# Reading a nanobody interface on a Schistosoma protein

The target is a DUF6451 domain-containing protein from Schistosoma, and the chain shown may be just one domain of it.

Target sequence: MENVEKFTYLGSIIDEQGGSDADVKARIGKARTAFLQLKNIWNSKQLSTNIKVRIFNTNVKAVLLYGAETWRTTTTTIKKVQVFINSCLRKILNIHWPDTISNSLLWERTNQLPAEEEIRKR

The binder is a nanobody of 118 residues, starting from this sequence: QWQLVESGGGLVQAGGSLRLSCTASGFLSRIDYMGWYRQTAGNEREWVAFIGNDGYIDYADSVKGRFTISRDNAKNTVYLQMNSLKPEDTAVYYCAAIVLRGRVRFHWGQGTPVTVSS

The site on the target takes in helical residues from Q37 to I41 and from N50 to N59, along with the loop between them, which carries Q46 and L47. Numbering is sequential along each chain and follows no antibody scheme. All structures and outcomes here are computed predictions, not measurements. Each trial makes one mutation in the parent, meaning the best design so far.

## CDR3 and the first helical stretch

Binder G102, in CDR3, only grazes target L38. How does G102I alter the interaction?

The predicted interaction is diminished, so the parent stays. The variant cannot be placed reliably on the target, which leaves no contacts to explain the loss. Glycine allows backbone shapes that branched isoleucine resists, and the loop may need one of them.

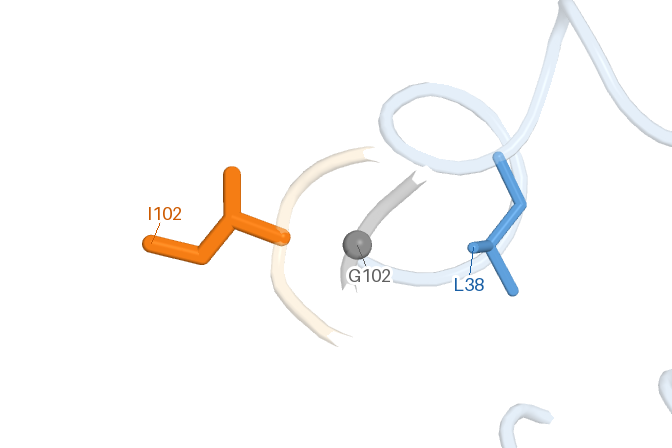
G102I is shown beside target L38, with the old side chain gray, the new one orange and the target's residues blue. Throughout, dashed lines are the polar contacts of just the one model drawn; the text goes by what most predictions agree on, which may be fewer bonds.

Binder V104, further along CDR3, rests against target I41. If we need a binder at least as good as the parent, does V104L clear that bar?

Yes, it is predicted to roughly match the parent, though a tie is not carried forward. Leucine keeps the contact with target I41 and also reaches L47, so touching more of the target does not necessarily improve a design.

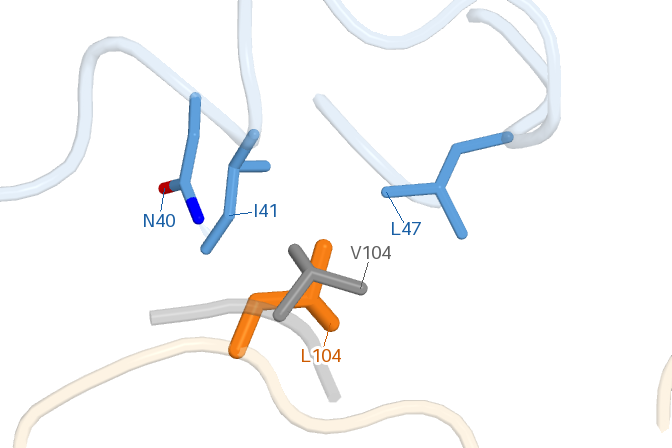
V104L is shown with target N40, I41 and L47.

## CDR2 and the second helical stretch

Binder D58, in CDR2, hydrogen-bonds to target S48 and N50 and lies against the latter. Should we worry that D58Y might wreck binding?

Yes, binding is predicted to worsen sharply, and D58 stays. No dependable model of the complex emerges. A short carboxylate suits the hydrogen-bond donors of serine and asparagine, and a long aromatic side chain probably cannot reproduce that geometry.

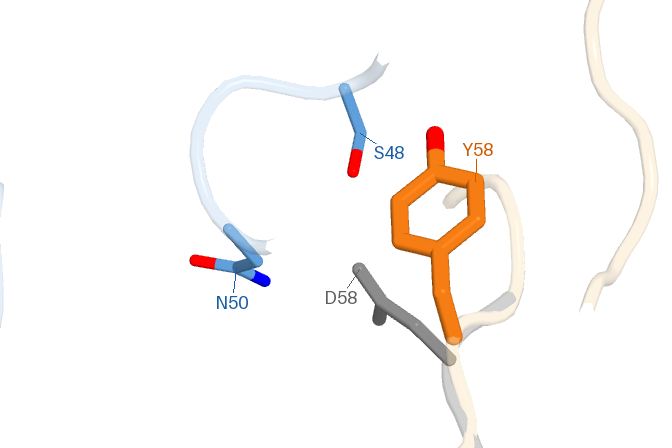
D58Y is laid onto the parent's pose, beside target S48 and N50.

Binder D54, also in CDR2, forms a salt bridge with target R54. What does D54Y do to the interaction?

It weakens the predicted interaction, and the parent is kept. Where this variant would sit is uncertain, but tyrosine has no negative charge to offer the arginine, so the lost salt bridge is the likely cost.

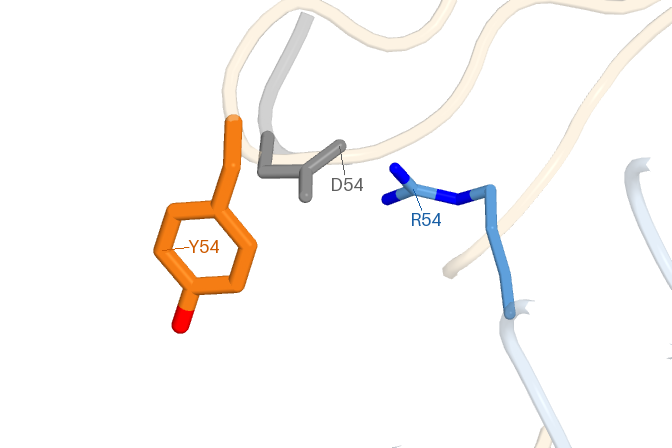
D54Y is overlaid on the parent's pose, next to target R54.

Between those aspartates, binder Y56 leans on target I51 and R54. Does Y56K give a binder at least as good as the parent?

No, it falls short in the prediction and is set aside. With no trustworthy placement, we can only infer why: lysine gives up a flat packing surface and would bring a positive charge close to the target's arginine.

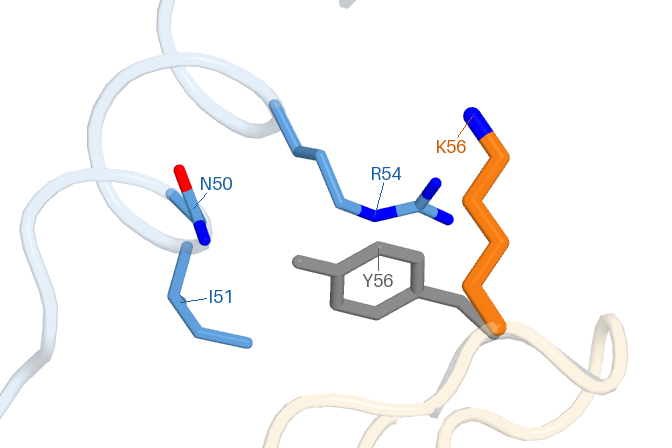
Y56K is superimposed on the parent's pose, with target N50, I51 and R54.

## Contacts around target L47, I51 and R54

Binder F106, in CDR3, sits against L47 of the target's loop. Is there reason to fear for binding with F106R?

Yes, binding is expected to be much worse, so the parent stands. The prediction settles on no clear arrangement of the two proteins. Arginine is presumably a poor partner for leucine, since burying a charge against a hydrocarbon is costly.

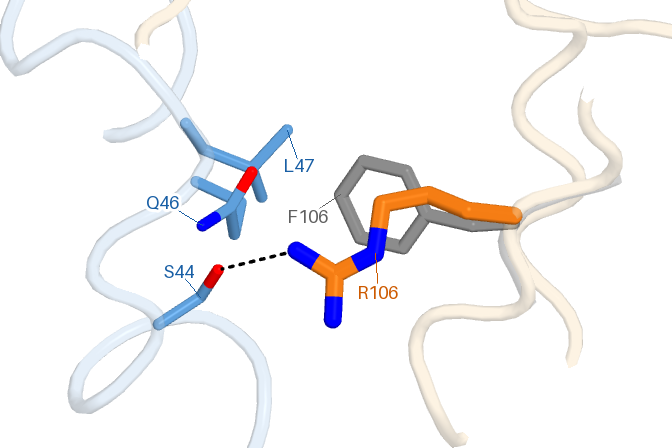
F106R is shown with target S44, Q46 and L47.

Return to binder Y56, whose ring lies on target I51 and R54. How does Y56W change the interaction?

The predicted interaction is greatly enhanced, and this variant becomes the parent. Tryptophan keeps both contacts and adds target N50. Its broader ring plausibly covers more of the helix and gives the arginine a larger face to lie against.

The rest of the interface shifts as well. Binder Y33 gains contact with target I55 but loses its hydrogen bond to target R54. Binder L100 takes over from V104 against target I41, and binder R105 hydrogen-bonds to the backbone of target Q37. Some of the benefit may come from this resettling.

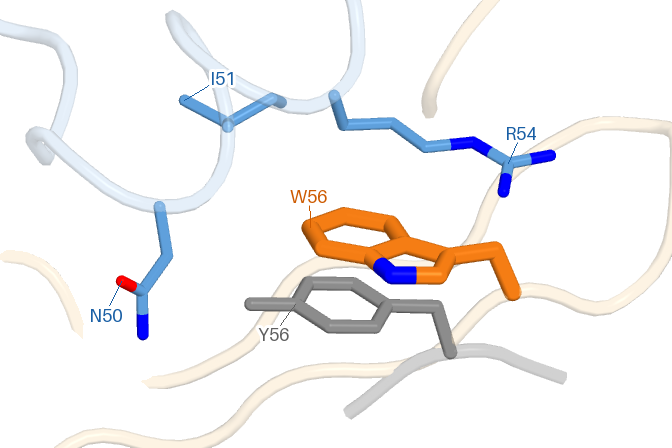
Y56W is shown against target N50, I51 and R54.

Binder Y33, in CDR1, now nestles against target I51, R54 and I55. Can Y33R meet the standard of the new parent?

No, it is predicted to fall far short, and tyrosine stays. The modelled complex is too uncertain to read. Arginine would put a charge beside two isoleucines and another arginine, which probably suits none of them.

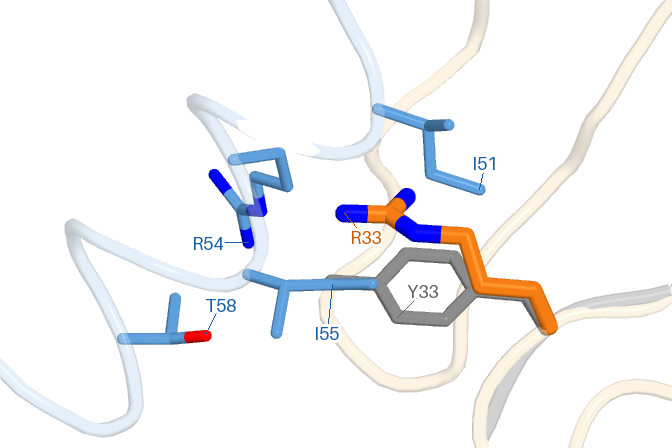
Y33R is laid onto the parent's pose, with target I51, R54, I55 and T58.

Binder D54 still makes its salt bridge to target R54. With W56 in place, should D54Y concern us?

Yes, predicted binding worsens, and D54 is retained. This time the contacts can be read, and the tyrosine merely brushes target R54. Binder V104 regains target I41, while binder R105 loses its bond to target Q37. A loss in both parents supports the inference that the charge pairing matters.

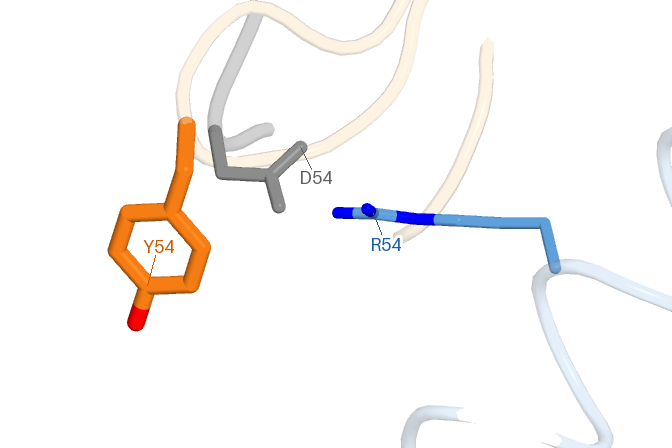
D54Y is shown beside target R54.

## The binder's loops across both helical stretches

In the current parent, binder V104 has no consistent contact with the target. What effect does V104G have on the interaction?

The modelled interaction is enhanced, and the parent now carries Y56W+V104G. Glycine only skims target L38, N40 and I41, and the bond from binder R105 to target Q37 disappears, so the contacts do not explain the gain. Perhaps removing the side chain lets CDR3 settle more comfortably beside the helix.

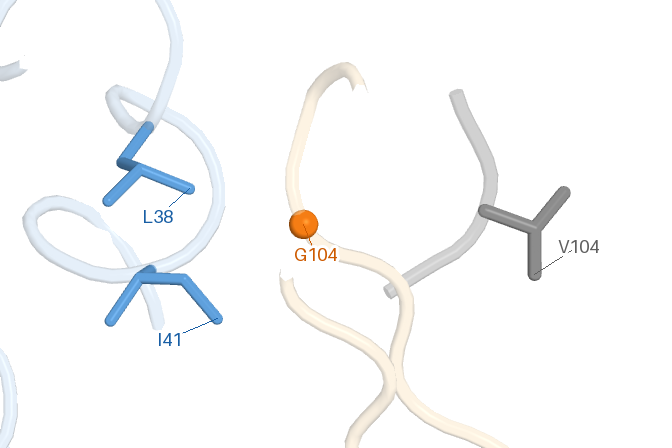
V104G is shown near target L38 and I41, with the old binder laid onto the new pose.

Binder W56, in CDR2, covers target N50, I51 and R54. Does W56Y, which restores the starting residue, keep the design at least level with the parent?

No, it is predicted to fall below it, and tryptophan stays. Tyrosine holds on to target I51 and R54 but lets go of N50. The larger ring is thus preferred with either valine or glycine at binder position 104, probably for its wider packing surface.

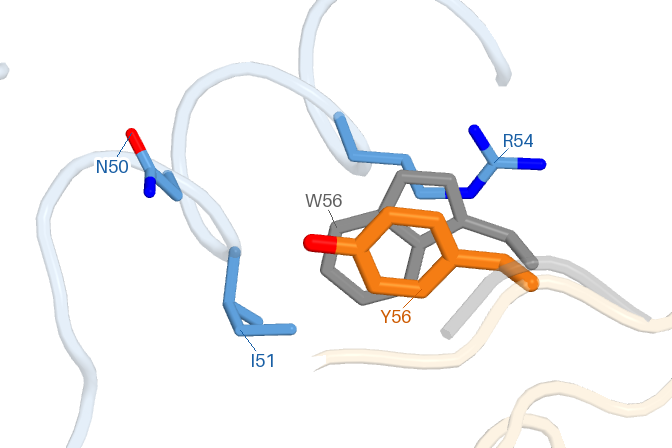
W56Y is shown with target N50, I51 and R54.

Binder G104, in CDR3, makes only glancing contact with target L38, N40 and I41. Should we expect G104Y to harm binding?

Yes, binding is predicted to suffer, so glycine remains. Tyrosine does press against target N40 and I41, but binder I98 loses its contact with target L47. Bulk here may displace the rest of CDR3, and the extra reach of leucine earlier bought nothing either.

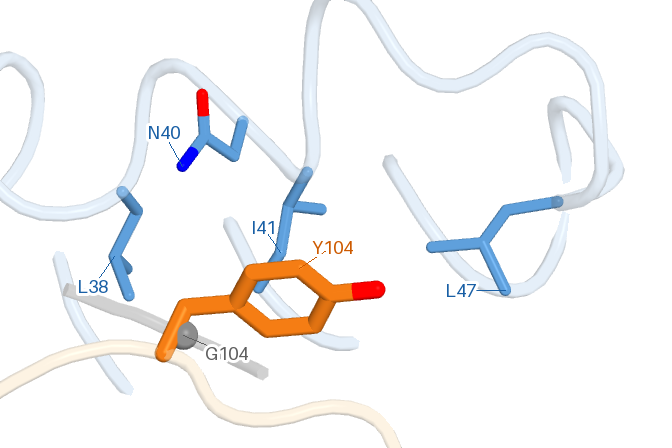
G104Y is shown among target L38, N40, I41 and L47.

## CDR3 and CDR1, from target Q46 to I55

Binder F106 still rests its ring on target L47. How does the interaction respond to F106L?

It is predicted to strengthen, and F106L joins Y56W+V104G in the parent. Leucine lies against target Q46 instead of L47. That exchange alone does not account for the gain, but a smaller, still hydrophobic side chain may fit the target's loop more easily.

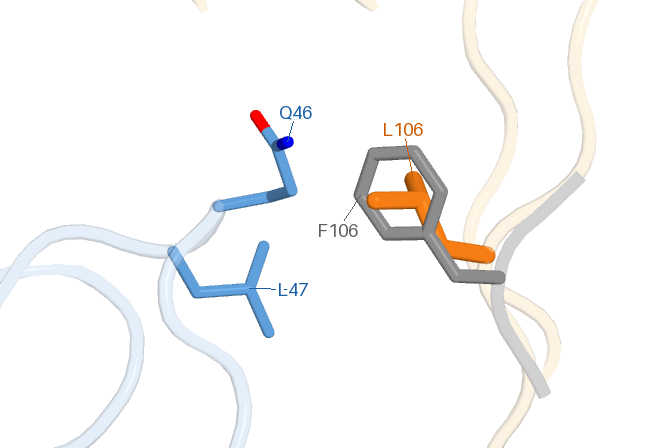
F106L is shown beside target Q46 and L47.

Binder Y33, in CDR1, spans target I51, R54 and I55. Is the Y33W variant at least the equal of the parent?

No, its predicted binding is far poorer, and Y33 is kept. Tryptophan contacts target R54 and I55 but loses I51. With arginine also faring badly here, the position seems to need a particular size and shape. The substitution that helps at binder position 56 does not transfer to this one.

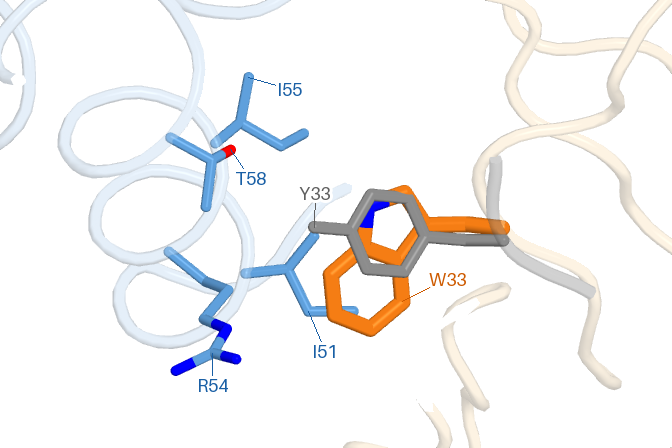
Y33W is shown with target I51, R54, I55 and T58.

Binder L106, in CDR3, lies alongside target Q46. Need we be uneasy about L106N?

Yes, binding is expected to weaken, and leucine stays. Asparagine makes only faint contact with target Q46 and L47, although binder D58 gains packing against target N50. Because asparagine is close to leucine in size but polar, the result suggests that nonpolar character matters here as well as fit.

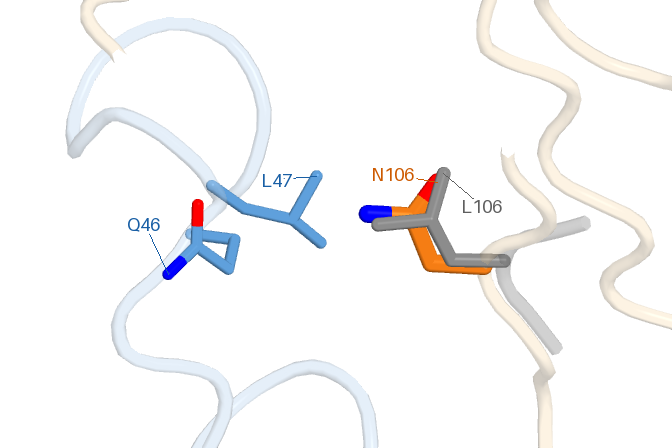
L106N is shown next to target Q46 and L47.

## CDR3 where the helices meet

Binder L100, in CDR3, touches target L38 and I41 on one helical stretch and I55 on the other. How does L100Y affect the interaction?

The predicted interaction is greatly diminished, so the parent is unchanged. Tyrosine keeps target L38 and I55 and reaches N59, to which it hydrogen-bonds, but it loses I41. The new polar bond apparently cannot make up for a poorer fit in this hydrophobic patch.

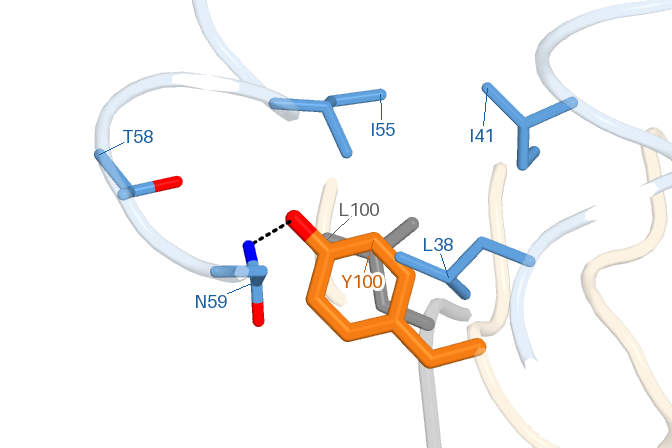
L100Y is shown with target L38, I41, I55, T58 and N59.

Take binder L100 again, set among target L38, I41 and I55. Does L100G measure up to the parent?

No, it is predicted to miss by a wide margin, and leucine is retained. Glycine makes no lasting contact with the target. Unlike the valine removed from binder position 104, this side chain is well engaged in its parent, and deleting it probably leaves a gap over the hydrophobic residues.

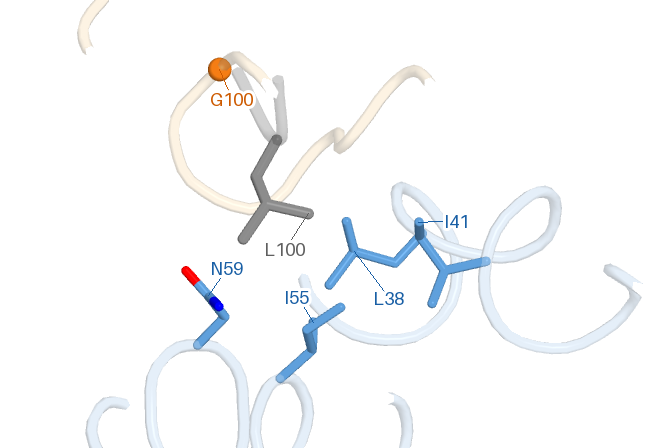
L100G is shown with target L38, I41, I55 and N59.

L100N puts an amide of similar size where the binder's leucine meets target L38, I41 and I55. Should we worry about binding?

Yes, it is predicted to worsen greatly, and the parent keeps L100. Asparagine also fails to hold any contact with the target, probably because its amide is better satisfied in water. Larger, smaller and polar replacements all point to a need for well-fitted hydrophobic packing.

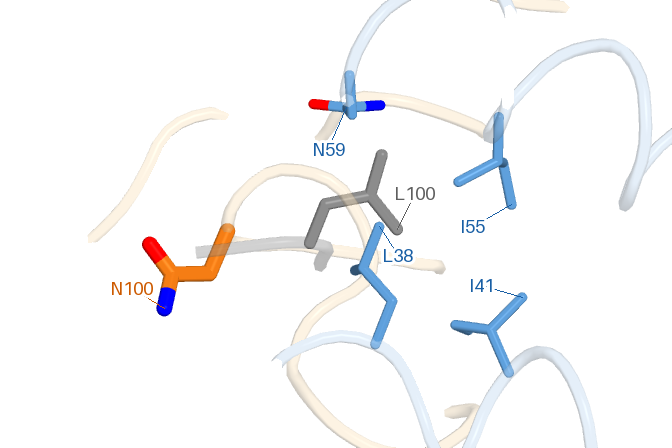
L100N is shown near target L38, I41, I55 and N59.

## The whole interface

The best design overall carries Y56W+V104G+F106L. It ranks far above the start in predicted binding, and its interface is modelled with confidence.

Final sequence: QWQLVESGGGLVQAGGSLRLSCTASGFLSRIDYMGWYRQTAGNEREWVAFIGNDGWIDYADSVKGRFTISRDNAKNTVYLQMNSLKPEDTAVYYCAAIVLRGRGRLHWGQGTPVTVSS

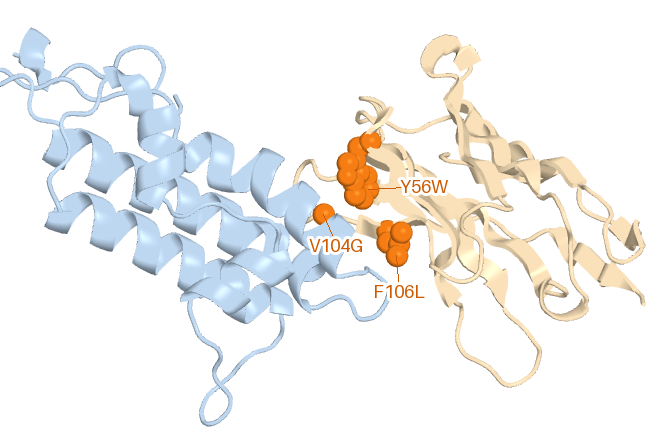
The final complex is shown with the target pale blue, the binder pale orange and the side chains that differ from the start as orange spheres.

So what does this target want from a binder? The predictions favor close-fitting cover for its hydrophobic helical surface. That means leucine at binder position 100 against target L38, I41 and I55, tyrosine at binder position 33 across target I51, R54 and I55, and tryptophan at binder position 56 over target I51 and R54. Beside these they favor short acidic side chains, with binder D54 forming a salt bridge to target R54 and binder D58 hydrogen-bonding to target N50.

At the target's loop, the preference is for a moderately sized nonpolar residue at binder position 106, where leucine is the best of those tried. Binder Y37 and W108 also meet target Q46, and binder F50 and I98 meet target L47, though no trial tests their importance. Within CDR3, glycine is favored over the alternatives tried at positions 102 and 104.

The predictions argue against positive charges at binder positions 33, 56 and 106, against trading either aspartate for tyrosine, and against asparagine in place of either interface leucine. They also disfavor stripping the side chain from binder position 100, or enlarging the one there or at 33. Of the positions tried, only binder position 56 is predicted to reward a bigger side chain.